# Designing a minibinder for a LytTr domain

An arginine on a loop of the target hydrogen-bonds to the binder's backbone just where a helix gives way to a loop. That target is a LytTr DNA-binding domain-containing protein from Flavisolibacter, possibly a single domain of it, and its partner is an 89-residue minibinder.

Target: MEALTTMKKKKTRLVVRKGNENIALKVEDIAFIYRDNTIIVAVDKEEKKYLCDRNLSALEEELDESMFFRANRKYLVNIQYIRGFKSFEKVKLEVSLLIPTCNHSIIISQETAPLFKKWINEE

Starting design: LAYYIVRLLENRAFDIAYEILSAIKDQPEVFASVMKEVVEAFIDSGAPDLEIAKFLYKVYDSVDFYNEGLDNLLEKFDQEVRENIERNQ

In silico complex, binder last:
């Protein structure tokens, strides 16, 4: 399995849906993307929600890995909207964002925590 | 065990399948192994099914542990379901 497909240009826009409208949303304006069962929702900097046709694994592959981190099976988070993180249940991390995240709990597992800490400290 | 769950899901016996899978949630490696076999069977059959995808995520989302292999298989199956819906529109 190829470990890296580096050098390719990453998307700057993501086509999403709001109602009957297709919107070419700037990737930099997406604060986080989440999965609710089989539904994928992008949340922008103004807390507006959009439906994505792609699942999180496909989005993770298409989006800039320096900008988005797969926090867990339900969340992709944008570094530019991360306020911080704190210990959760001793060994896990809870991520806080610069926008309100009512009804969202973004938890990083003990196994993933070292990767997240490395990622957020990289330039 | 995976064979019986596959048969149950094909017959839309979701409540029974849920009960069986819930009984092994406390054994993460057994749960993950059974779930992987179930997901692989549906991927290999080439018959994407939204109701089955919804069920499998319901079960997986009900446990607190992570399994990278199971996660990857579920997302592969989900992607096939999404592509099938797009083709039939």
């Amino acid at each position: 399995m190829e470990a890296l497909t580096t050098m390719k240009k990453k998307k700057t826009r993501l086509v999403v849906r709001k109602g009957n409208e297709n919107i070419a949303l700037k990737v930099e304006d997406i604060a986080f993307i989440y999965r609710d069962n089989t539904i994928i929702v992008a949340v922008d900097k103004e807390e507006k929600k959009y439906l994505c046709d792609r699942n999180l694994s496909a989005l993770e592959e298409e989006l800039d890995e320096s900008m988005f981190f797969r926090a867990n099976r339900k969340y992709l988070v944008n570094i530019q909207y991360i306020r911080g993180f704190k210990s959760f249940e001793k060994v896990k991390l809870e991520v806080s964002l610069l926008i309100p995240t009512c009804n969202h709990s973004i938890i990083i597992s003990q196994e993933t925590a070292p990767l997240f800490k490395k990622w957020i400290n990289e330039e | 065990l995976a064979y019986y769950i596959v048969r149950l899901l094909e017959n839309r016996a979701f409540d029974i399948a849920y009960e069986i899978l819930s009984a092994i949630k406390d054994q993460p490696e057994v749960f993950a192994s059974v779930m992987k076999e179930v997901v692989e069977a549906f991927i290999d059959s080439g018959a994407p099914d939204l109701e089955i995808a919804k069920f499998l995520y319901k079960v997986y989302d009900s446990v607190d542990f992570y399994n990278e292999g199971l996660d990857n298989l579920l997302e592969k199956f989900d992607q096939e379901v999404r592509e099938n819906i797009e083709r039939n529109q």

Every structure and binding outcome here is computed rather than measured.

The arginine is the target's R73. At the start, the binder's fourth helix lies against it and against target R35, N37, T38 and K74, while the fifth helix reaches T38, D53, N55, S57 and R70. Each variant makes one replacement in the best design so far.

## 1. D61F

Suppose I claim that D61F, in helix 4, improves on the starting design. Do you agree? The prediction disagrees: they are about equal.

The binder's aspartate forms salt bridges with target R35 and R73 and rests against K74. Phenylalanine gives up the charge but packs against the same residues, while neighbouring contacts rearrange. The new packing may offset the lost charge pairing. D61 stays.

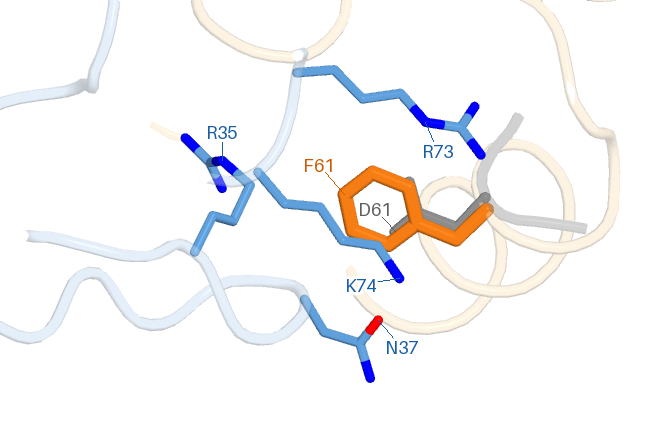
D61F beside target R35, N37, R73 and K74, with the old side chain gray, the new one orange and target residues blue. In every panel, a dashed line is a polar contact in that particular model; the text follows the consensus of the predictions, so the two can differ.

## 2. E86R

Help me check this one: does E86R, in helix 5, make a better binder? Yes, it is predicted to, and we carry it forward.

The glutamate sits near the target's D53, negative beside negative. Arginine makes no lasting contact, so the benefit probably comes from removing a repulsion.

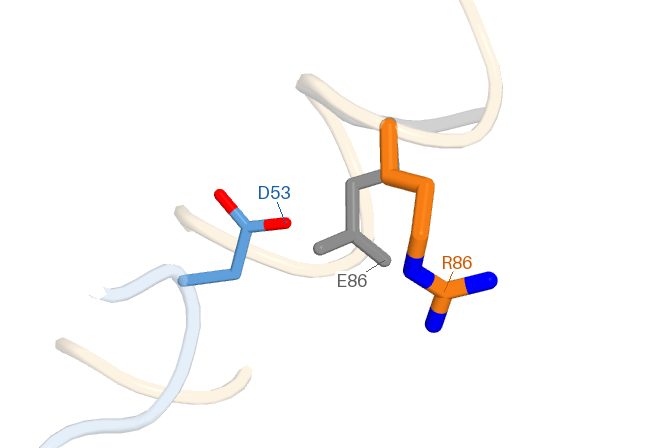
E86R with target D53.

## 3. E75F

Would you call E75F, also in helix 5, a gain or a loss? A large loss, by the prediction.

The glutamate forms a salt bridge with target R70 and hydrogen-bonds to S57, while its backbone bonds to N55. With phenylalanine, the binder cannot be placed reliably. A bulky, nonpolar ring presumably suits this polar spot poorly.

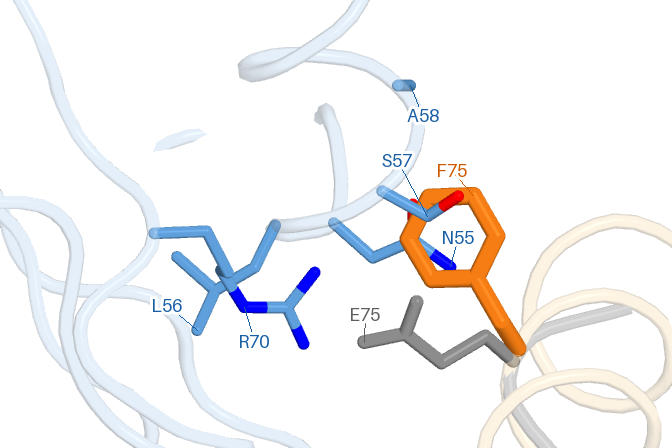
E75F overlaid on the earlier pose, with target N55, S57 and R70.

## 4. Y66D

Where does the loop replacement Y66D land relative to the best design so far? Above it in predicted binding, so we keep it.

The tyrosine has no stable partner on the target, whereas aspartate forms a salt bridge with R73. This likely adds charge attraction at a residue the binder's backbone already holds.

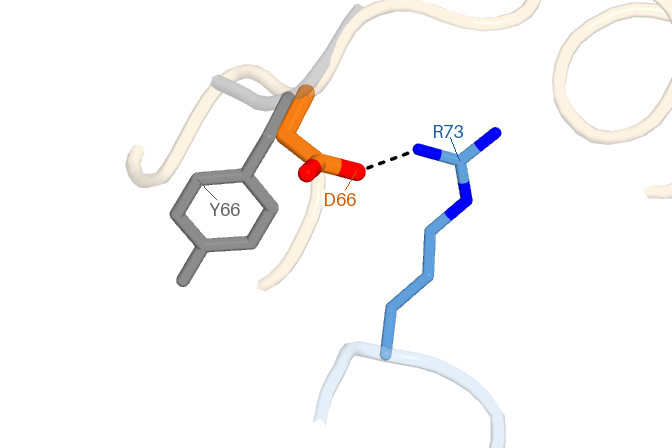
Y66D with target R73.

## 5. Y57Q

A colleague thinks Y57Q, in helix 4, weakens binding. Do you? The prediction sides with the colleague, by a wide margin.

The tyrosine lies against target R35, N37 and T38. Glutamine hydrogen-bonds to R35 and still touches N37, but loses T38, and the salt bridge from binder D61 to target R73 goes too. A hydrogen bond apparently cannot replace the ring's broad surface.

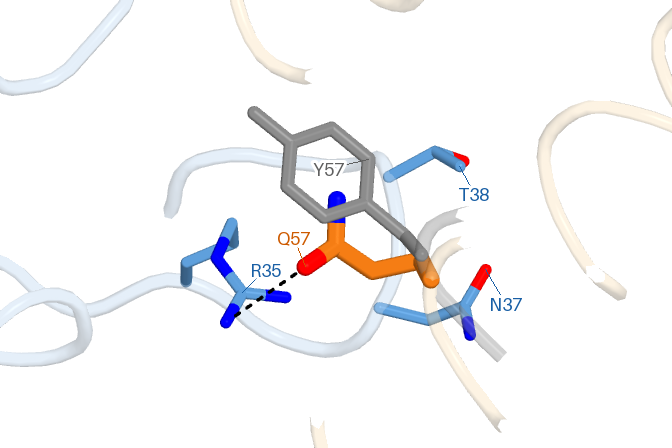
Y57Q with target R35, N37 and T38.

## 6. D61I

Here is a claim: D61I, in helix 4, beats the best design so far. Agree or disagree? Disagree; its computed binding is far worse.

Isoleucine cannot make the aspartate's salt bridges to target R35 and R73, and no trustworthy binding arrangement emerges. Phenylalanine is tolerated in the starting design, so charge alone may not explain this. Perhaps a branched side chain cannot lie along the arginines as a broad ring can.

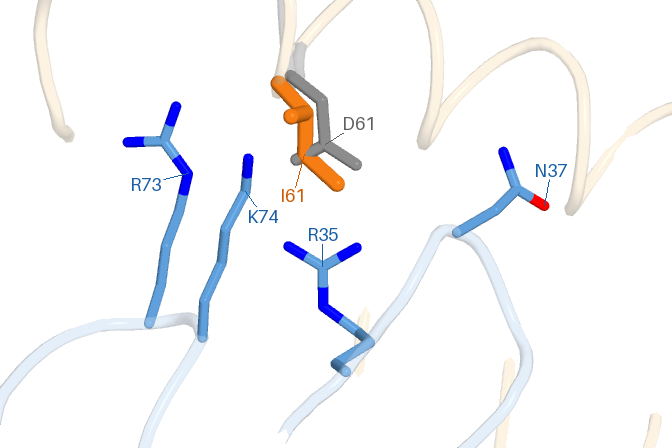
D61I overlaid on the earlier pose, with target R35, N37, R73 and K74.

## 7. D71G

Can you tell me whether D71G, in helix 5, is the better binder? No, the designs are predicted to be on par.

The aspartate only grazes target R73, and glycine makes no regular contact. Binder D66 engages R73 more closely, while hydrogen bonds to target N55 and D53 drop out elsewhere. This side chain seems to contribute little, but without a gain, D71 stays.

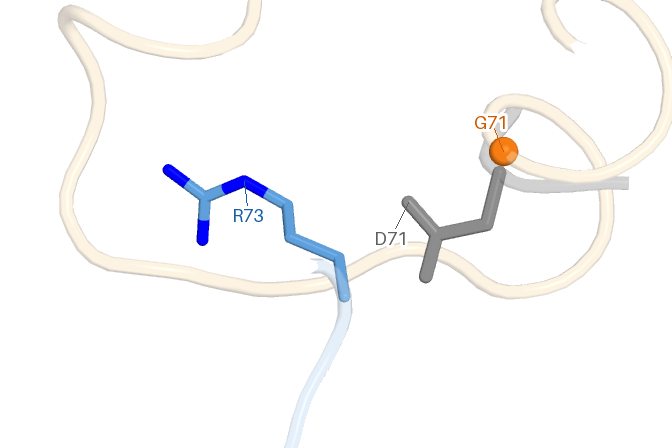
D71G with target R73.

## 8. D61H

What is your view of D61H, back in helix 4: gain or loss? A heavy predicted loss.

The aspartate that pairs with target R35 and R73 is gone again, and the binder's placement becomes uncertain. Histidine may offer neither the negative charge nor phenylalanine's larger nonpolar face. That reading is tentative, because the phenylalanine variant comes from an earlier design.

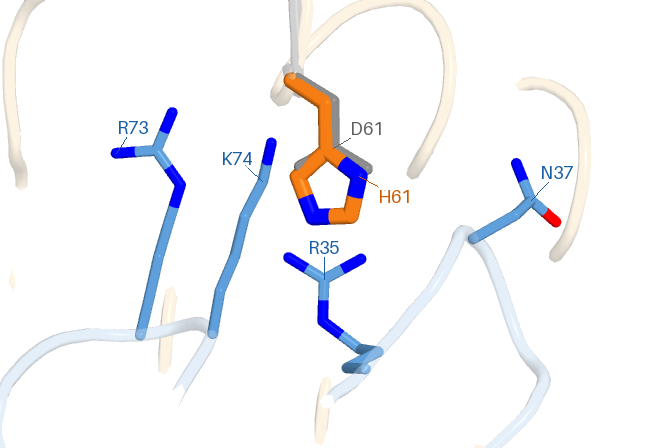
D61H overlaid on the earlier pose, with target R35, N37, R73 and K74.

## 9. E75D

Where would you place E75D, in helix 5, against the best design so far? The prediction puts it above, and it is carried forward.

Aspartate keeps the glutamate's salt bridge to target R70 and its bonds to N55 and S57. The contacts therefore do not explain the gain, though a shorter acid might lose less freedom on binding.

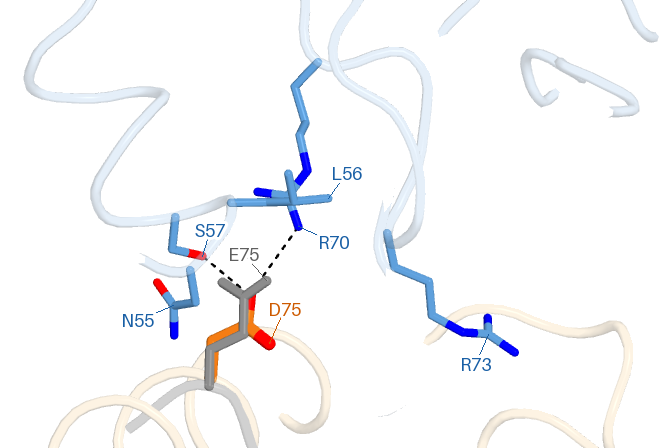
E75D with target N55, S57, R70 and R73.

## 10. D78N

Is a colleague justified in thinking that D78N, in helix 5, binds more poorly? No, modelled binding is comparable.

The aspartate hydrogen-bonds to target N55. Asparagine preserves that bond, adds another to the backbone of target T38 and packs against these residues, while contacts elsewhere come and go. Extra contacts need not bring improvement, and D78 stays.

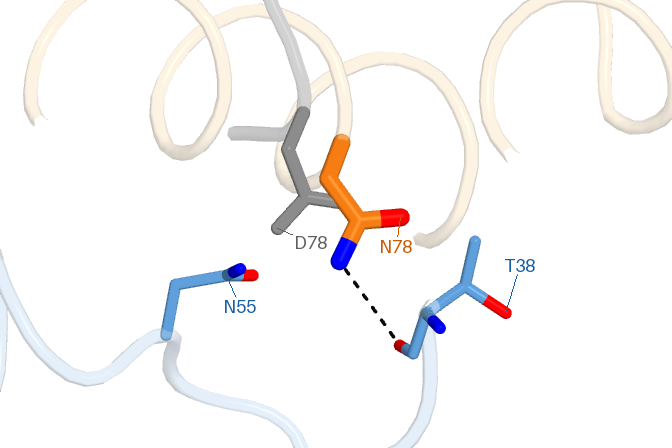
D78N with target T38 and N55.

## 11. R82H

If I say that R82H, in helix 5, improves binding, will you agree? You should disagree; it is predicted to bind worse.

Arginine hydrogen-bonds to the backbone of target T38 and leans on N55. Histidine retains the bond but leans on R54, and binder R86 now pairs with target D53. That pairing seemingly fails to make up for the long, positive side chain lost at position 82.

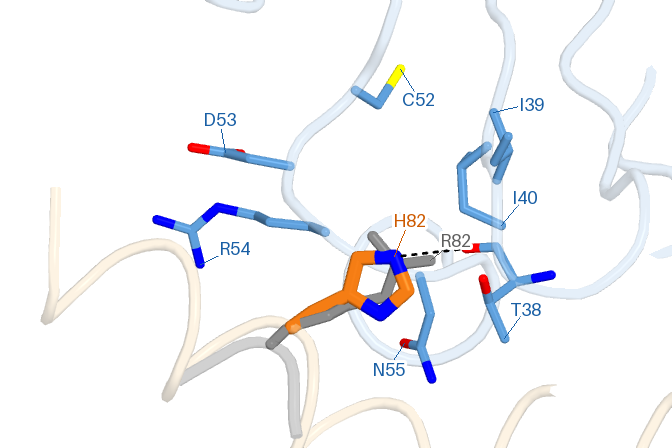
R82H with target T38, D53, R54 and N55.

## 12. A53I

Check another with me: is A53I, in helix 4, an improvement? Yes, it is expected to bind better, and we adopt it.

Alanine scarcely reaches target T38, whereas isoleucine packs against it. Threonine has a methyl group to offer, so the larger nonpolar side chain plausibly fills a gap.

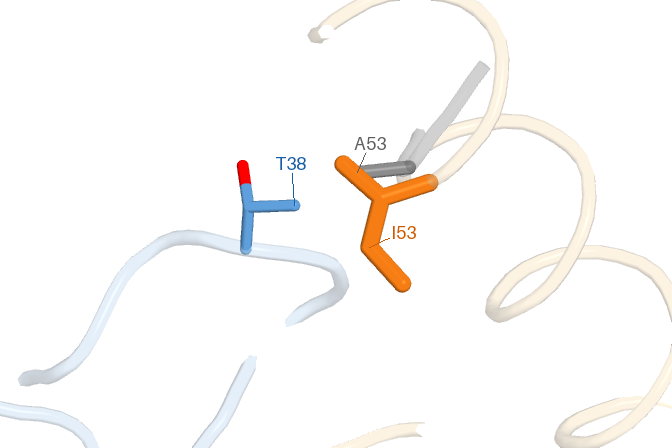
A53I with target T38.

## 13. Y57Q

With I53 now a turn away along the helix, is Y57Q a gain or a loss? Again a large computed loss.

Glutamine touches target R35 and N37 but lacks the tyrosine's contact with T38. Binder D61 and D75 also lose their salt bridges to target R73 and R70, respectively, which suggests that the ring helps seat the wider interface.

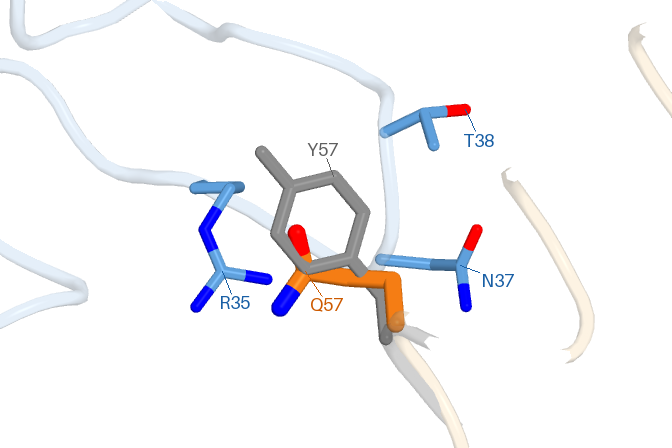
Y57Q with target R35, N37 and T38.

## 14. Y57V

And where does Y57V land? Below the best design so far in the prediction, though with a smaller drop than glutamine's.

Valine keeps the tyrosine's packing against target N37 and T38 but misses R35, and binder D61 again loses its salt bridge to target R73. Holding on to T38 may soften the loss.

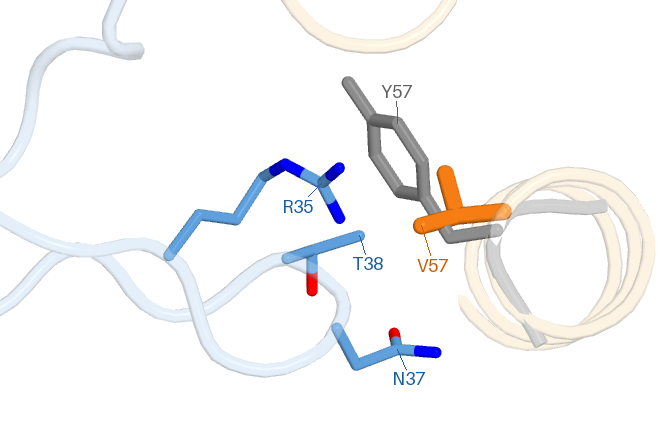
Y57V with target R35, N37 and T38.

## 15. R82E

Someone suspects that R82E, in helix 5, binds more poorly. Is that so? Yes, far more poorly, as modelled.

Arginine here hydrogen-bonds to the backbone of target T38 and D53 and rests on N55. Glutamate holds none of these contacts, and binder D75 and D78 lose their links to target R70 and N55. An acid cannot donate hydrogen bonds to backbone carbonyls, and D53 probably repels it.

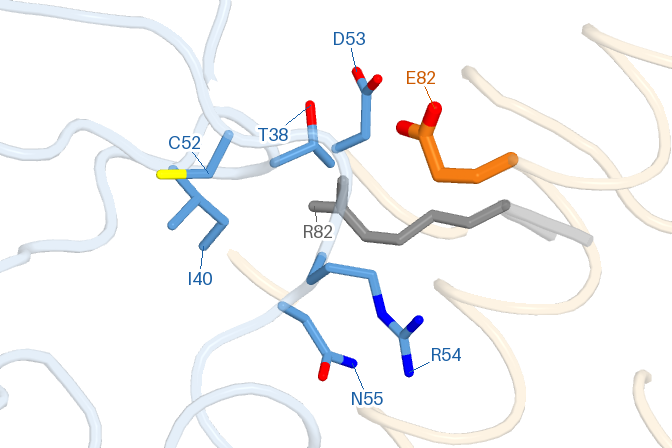
R82E with target T38, D53, R54 and N55.

## 16. K54Q

Consider the claim that K54Q, in helix 4, makes a better binder. Agree or disagree? Disagree; predicted binding is about equal.

Lysine and glutamine each pack against target N37 and hydrogen-bond to it through their own backbone, so the charge seems dispensable. K54 stays.

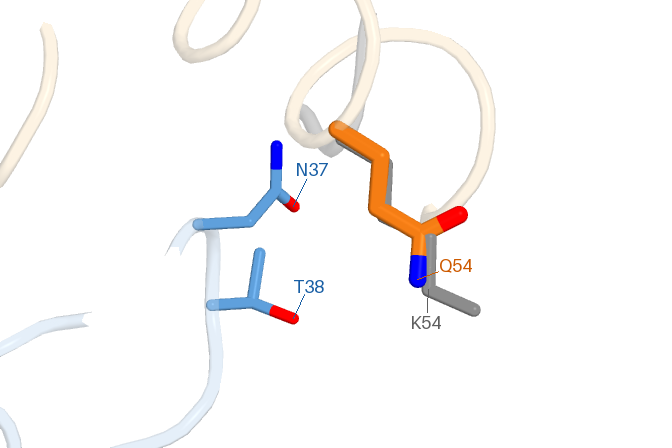
K54Q with target N37 and T38.

## What does this target want?

The best design overall carries A53I, Y66D, E75D and E86R. It is predicted to bind far better than the start, with a confidently modelled interface.

Final design: LAYYIVRLLENRAFDIAYEILSAIKDQPEVFASVMKEVVEAFIDSGAPDLEIIKFLYKVYDSVDFDNEGLDNLLDKFDQEVRENIRRNQ

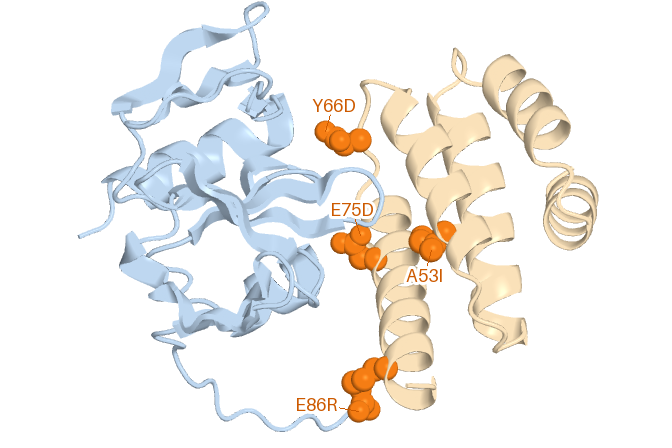
The final complex, with the target pale blue, the binder pale orange and the side chains that differ from the start as orange spheres.

The predictions favor acids facing the target's arginines: binder D61 for R35 and R73, D66 for R73, and D75, in preference to glutamate, for R70. The backbone of binder Y60, V63 and F65 completes the hold on R73. They also favor a broad ring at binder position 57, a larger nonpolar side chain at 53 against target T38, and a long, positive hydrogen-bond donor at 82. Binder positions 54, 71 and 78 each tolerate the replacement tried.

They disfavor acids at binder positions 82 and 86, near the target's D53, along with histidine at 82, smaller side chains at 57 and phenylalanine at 75. At 61, isoleucine and histidine are costly and phenylalanine only breaks even, so aspartate remains the safest predicted choice.